# A nanobody against a Lactobacillaceae thioesterase domain-containing protein

Target sequence: MNILENFGIKIQHLDPQKTEITMAVTDRTKQPYGLLHGGMNSVLAETAASLAANAYLPEEKVAVGVNIETHHLKAVTGGELSAQATPLHLGQRLMVYQVAIHLVGNPELTSMSTVTLTAQPAPK

Starting nanobody: QLQLVESGGGLVQAGGSLRLSCTASGSMSFSGWFRQGPGKEREFVAVIQNARGNTYYVDSVKGRFTISRDNAKNTLYLQMNSLKSEDTAVYYCAARSSSDNDTLYWGKGTRVTVSS

The site on this thioesterase domain-containing protein lay across a strand, K10 to D15, and a helix bearing L51, N54, A55 and Y56. Target L4 and P16 bordered it, and the loop from L57 to E59 and the C-terminal tail formed its rim. Both chains are numbered sequentially, so the nanobody's positions follow no antibody scheme, and each chain happens to have a Y56.

All structures and changes in binding were computed predictions, with nothing measured at the bench. Each round made one mutation in the template, meaning the best design up to that point.

## The rim loop and the end of the helix

Round 1 made N50->G in the binder's CDR2, a mutation that was expected to help. The asparagine had rested against target E59, which the glycine only grazed. Elsewhere, binder F30 picked up target L14, and binder Q49 reached target A55. Removing the side chain may have let the neighbouring residues settle closer to the target. G50 went into the template.

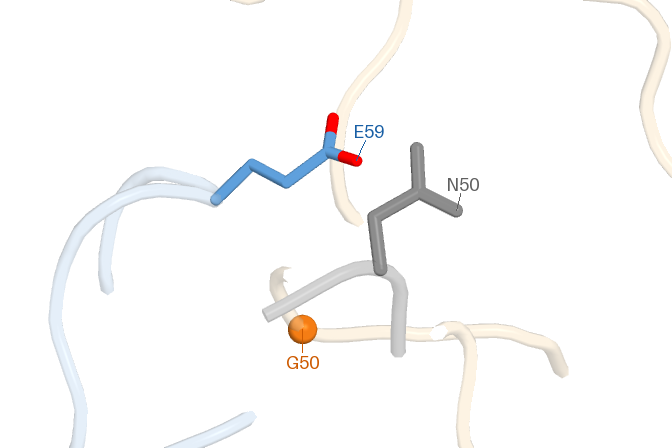
N50->G beside target E59, with the old side chain in gray, the new residue in orange and the target in blue. Dashes in these pictures mark polar contacts in a single prediction; the text counts only contacts that most of the models share.

In round 2, R96->E, early in the binder's CDR3, was expected to hurt badly. The arginine had lain against target P16 and Y56 and hydrogen-bonded to the latter's backbone. The glutamate variant could not be placed reliably, so its contacts were unknown. The end of a helix exposes carbonyl oxygens, however, and a carboxylate would probably be repelled there. The template kept R96.

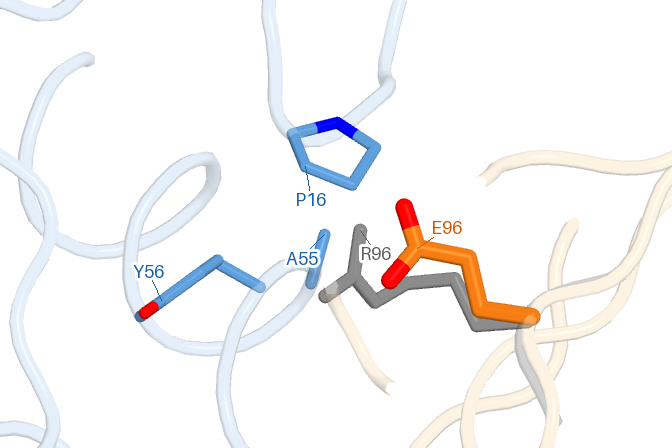
R96->E, laid onto the earlier design's pose, with target P16, A55 and Y56.

## The hydrophobic patch and the edge of CDR1

Round 3 tried Y56->L, just past the binder's CDR2, and this too was predicted to hurt severely. The tyrosine had spanned target L4, I11, L14 and L51, an aliphatic patch well suited to a broad aromatic ring. No trustworthy pose emerged with leucine, which may have been too short to cover that surface. The mutation was dropped.

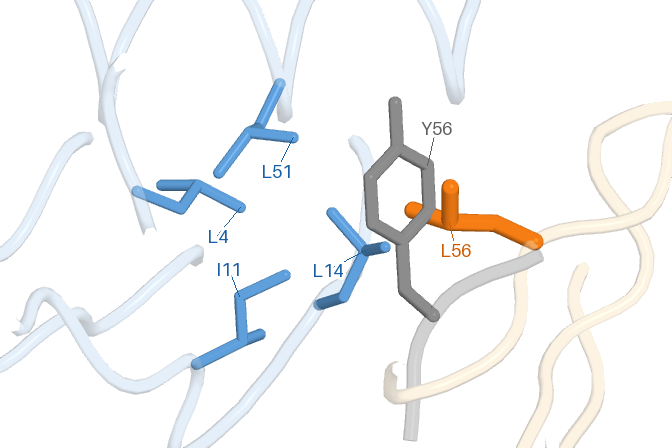
Binder Y56->L with target L4, I11, L14 and L51.

M28->R, in the binder's CDR1, followed in round 4 and was expected to hurt. The methionine had only brushed target E59, and the arginine found no lasting partner despite that nearby acid. Binder F30 meanwhile lost its contacts with target L14 and D15, suggesting an indirect cost through the shape of CDR1. M28 stayed.

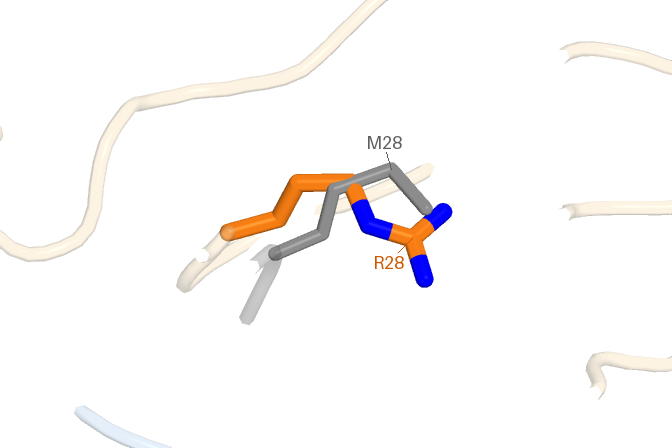
Binder M28->R, with no target residue close enough to be drawn.

## CDR3 at the end of the helix

Round 5 made binder R96->K, which was expected to help a great deal. The lysine gave up arginine's packing against target Y56 but kept target P16, and it hydrogen-bonded to the backbone of target A55 as well as Y56. Binder N101 gained its own bond to the target Y56 backbone and binder L104 met target P16, while binder F30 and F34 let go of target L14 and H13, respectively. A compact amine may have fitted where the broad guanidinium group kept CDR3 from settling. This variant became the template.

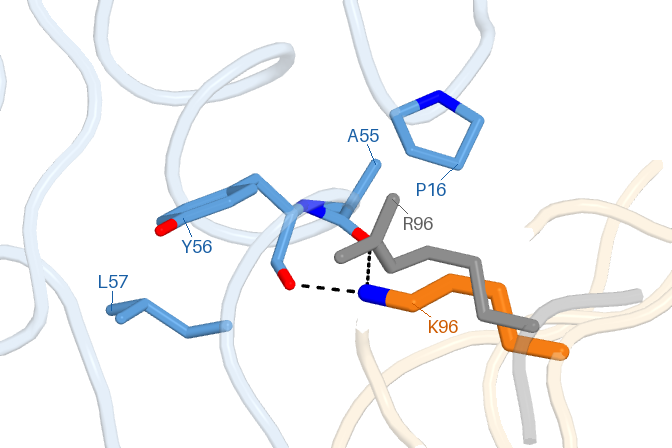
R96->K among target P16, A55, Y56 and L57.

Further along CDR3, N101->P in round 6 was expected to make little difference. The proline lost asparagine's hydrogen bond to the target Y56 backbone and its packing against target P58, keeping only a glancing touch on that tyrosine. Binder F30 regained target L14. Either the asparagine's contacts were worth little or that gain offset them, and the template was left alone.

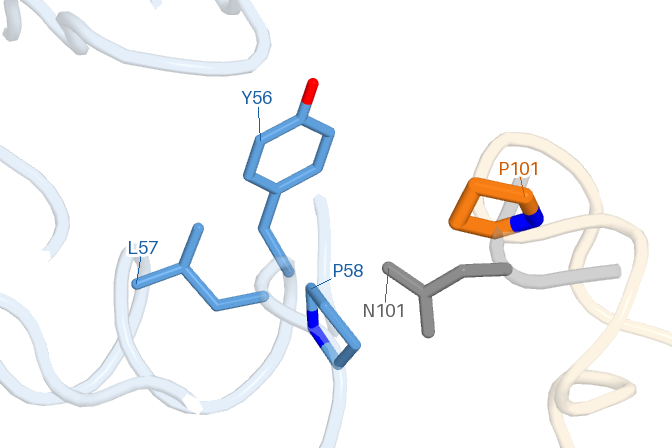
N101->P next to target Y56, L57 and P58.

## Between strand and helix

Round 7 repeated binder Y56->L, now alongside K96, and again it was expected to hurt, though less sharply. This time the contacts could be read: leucine held target I11 and L14 but fell short of L4 and L51, and binder Q49 lost its packing against target A55. That supported the idea that the ring's reach mattered, and the tyrosine remained.

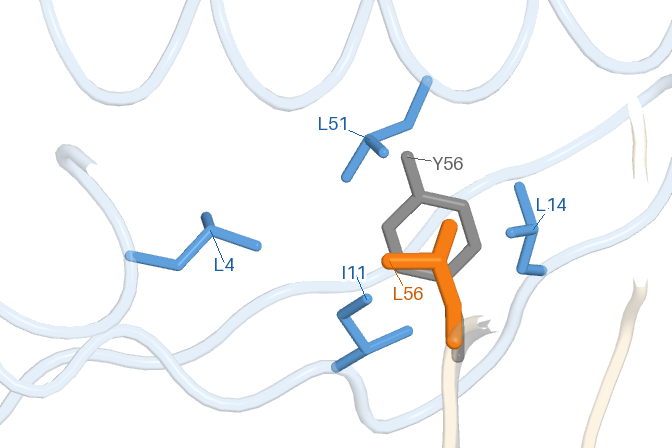
Binder Y56->L facing target L4, I11, L14 and L51.

Q49->M, in the binder's CDR2, was predicted to help in round 8. The glutamine had lain against target N54 and A55, with a hydrogen bond to the A55 backbone. Methionine surrendered the bond, kept both neighbours and extended to target L14 and L51. Its flexible, nonpolar side chain thus joined the patch already under binder Y56, and the added burial probably outweighed the lost bond. M49 was carried forward.

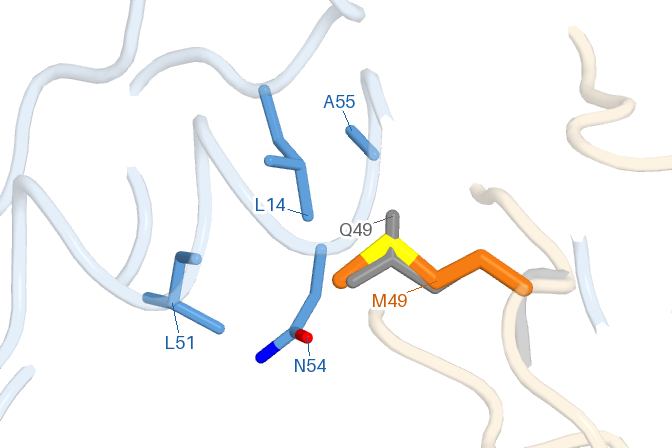
Q49->M with target L14, L51, N54 and A55.

## The rim loop and the tail

Round 9 put S29->Y into the binder's CDR1, where it was expected to hurt. The tyrosine touched target E59 just as the serine had, so its ring bought no new partner, and binder N101 lost its bond to the target Y56 backbone. The extra bulk may have nudged the binder's loops out of position. The template retained serine.

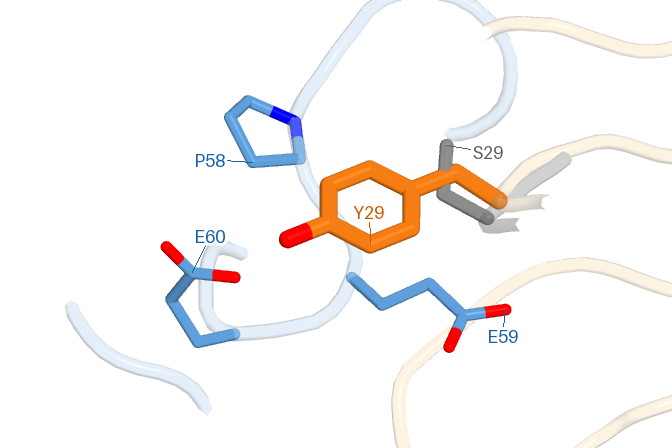
S29->Y near target P58, E59 and E60.

No real change was expected from round 10's R52->Q in CDR2. The arginine had only skimmed P123 and K124 in the target's tail, and the glutamine made no persistent contact. There was apparently little at stake here, and the mutation was not kept.

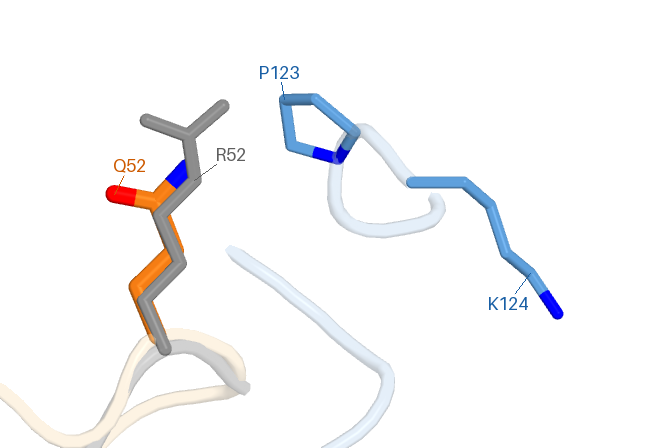
R52->Q beside target P123 and K124.

In round 11, binder N101->R was expected neither to help nor to hurt. The arginine kept target P58 and stretched to target Q92, but lacked the bond to the target Y56 backbone. Tolerance of residues as different as proline and arginine suggested a permissive edge position. N101 stayed in the template.

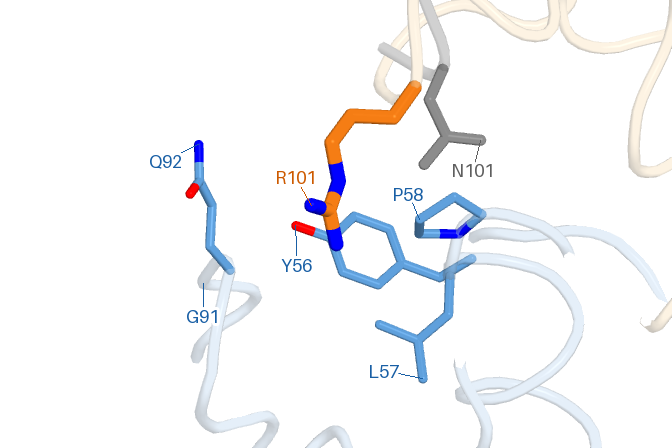
N101->R with target Y56, L57, P58, G91 and Q92.

Binder S29->L, in round 12, was predicted to hurt. Leucine and serine both lay against target E59, so the contacts did not explain the result. Taken with the tyrosine, it hinted that a small polar residue suited this acidic rim better than a bulky one. The leucine was discarded.

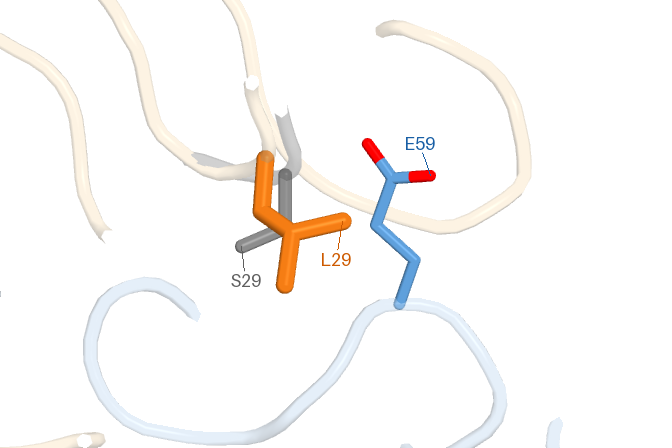
S29->L alongside target E59.

## From the patch to target P16 and P58

Round 13 made binder Y56->P, and the expectation was that it would hurt. Like leucine, proline reached target I11 and L14 but missed L4 and L51. Binder K96 also lost its bond to the target A55 backbone. Proline may have strained the binder's strand too, but poorer coverage of the patch was the feature both replacements shared. The template was unchanged.

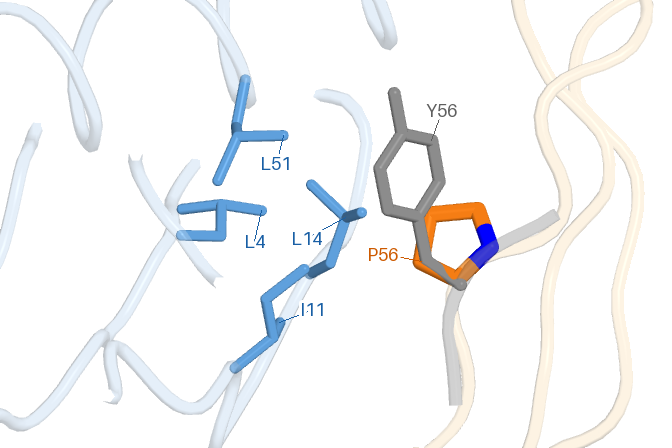
Binder Y56->P opposite target L4, I11, L14 and L51.

With binder K96->V in round 14, predicted binding stayed about the same. Valine made only slight contact with target P16 and could form neither of lysine's bonds to the target A55 and Y56 backbone. Those bonds therefore seemed dispensable, and the gain in round 5 may have owed more to removing arginine than to anything specific to lysine. The template kept K96.

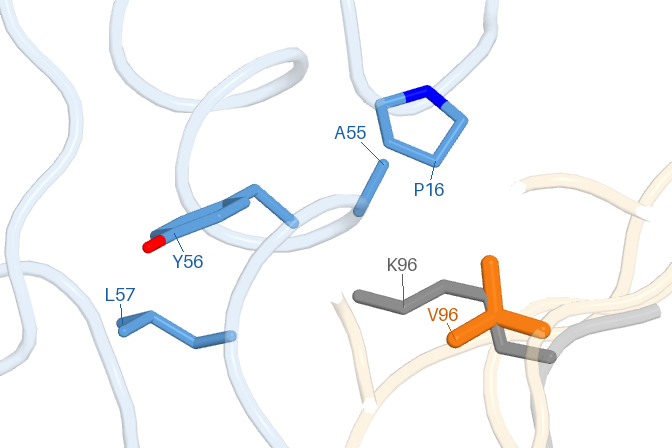
K96->V among target P16, A55, Y56 and L57.

F30->R, made in the binder's CDR1 in round 15, was expected to hurt greatly. The phenylalanine had bridged target D15, P16 and A55, whereas arginine held only A55, through packing and a backbone hydrogen bond. Binder V47 lost target L14, binder K96 lost target P16, and binder N101 lost its bond to target Y56. A new backbone-to-backbone bond between binder D59 and target I11 did not compensate. Swapping the ring for a charge probably shifted the whole binder, and F30 was retained.

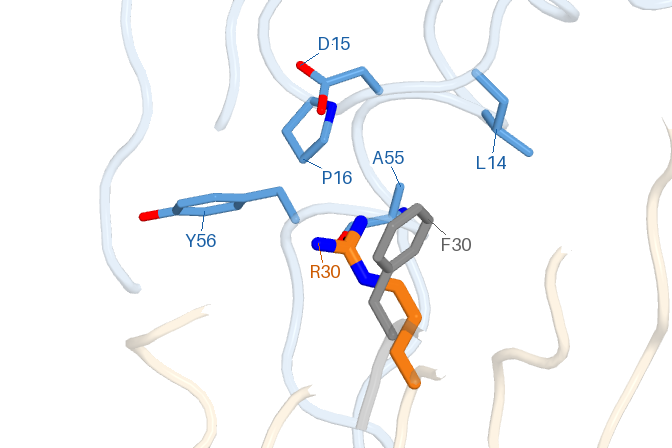
F30->R with target L14, D15, P16, A55 and Y56.

Round 16 tried binder N101->I, which was expected to be neutral. Isoleucine leaned on target Y56 and P58, replacing the backbone hydrogen bond with nonpolar contact. As with proline and arginine, losing that bond carried no evident cost. The template stood.

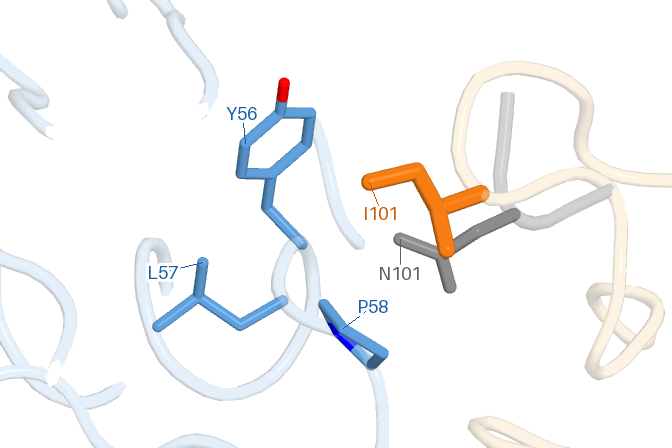
N101->I next to target Y56, L57 and P58.

## The whole interface

The best design was the template from round 8, carrying Q49->M, N50->G and R96->K, and it was predicted to bind far better than the start.

Its sequence: QLQLVESGGGLVQAGGSLRLSCTASGSMSFSGWFRQGPGKEREFVAVIMGARGNTYYVDSVKGRFTISRDNAKNTLYLQMNSLKSEDTAVYYCAAKSSSDNDTLYWGKGTRVTVSS

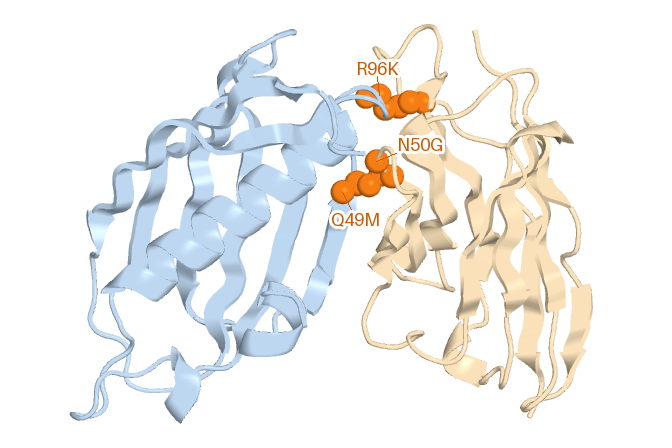
The final complex, with the target in pale blue, the binder in pale orange and the side chains that differ from the start as orange spheres.

In this confidently modelled complex, binder F44, V47, M49 and Y56 converged on target L14. At the edges, binder D59 and R69 formed salt bridges with target K10 and E59, respectively, and binder A51 bonded backbone to backbone with target E59. Binder F44, V47, A51, D59 and R69 were never mutated, so their worth went untested.

The predictions favored broad nonpolar coverage of the target's strand and helix. That meant an aromatic ring at binder 56 spanning target L4, I11, L14 and L51, another at binder 30 between target P16 and A55, and a flexible hydrophobic residue such as methionine at binder 49. At binder 96, lysine and valine served about equally, while arginine and especially glutamate were residues to avoid. Beside target E59, small residues did best, with serine at binder 29 and glycine at 50, whereas binder 52 and 101 tolerated what was tried. The predictions argued against bulk at binder 29, arginine at 28 or 30, and a shorter side chain at 56.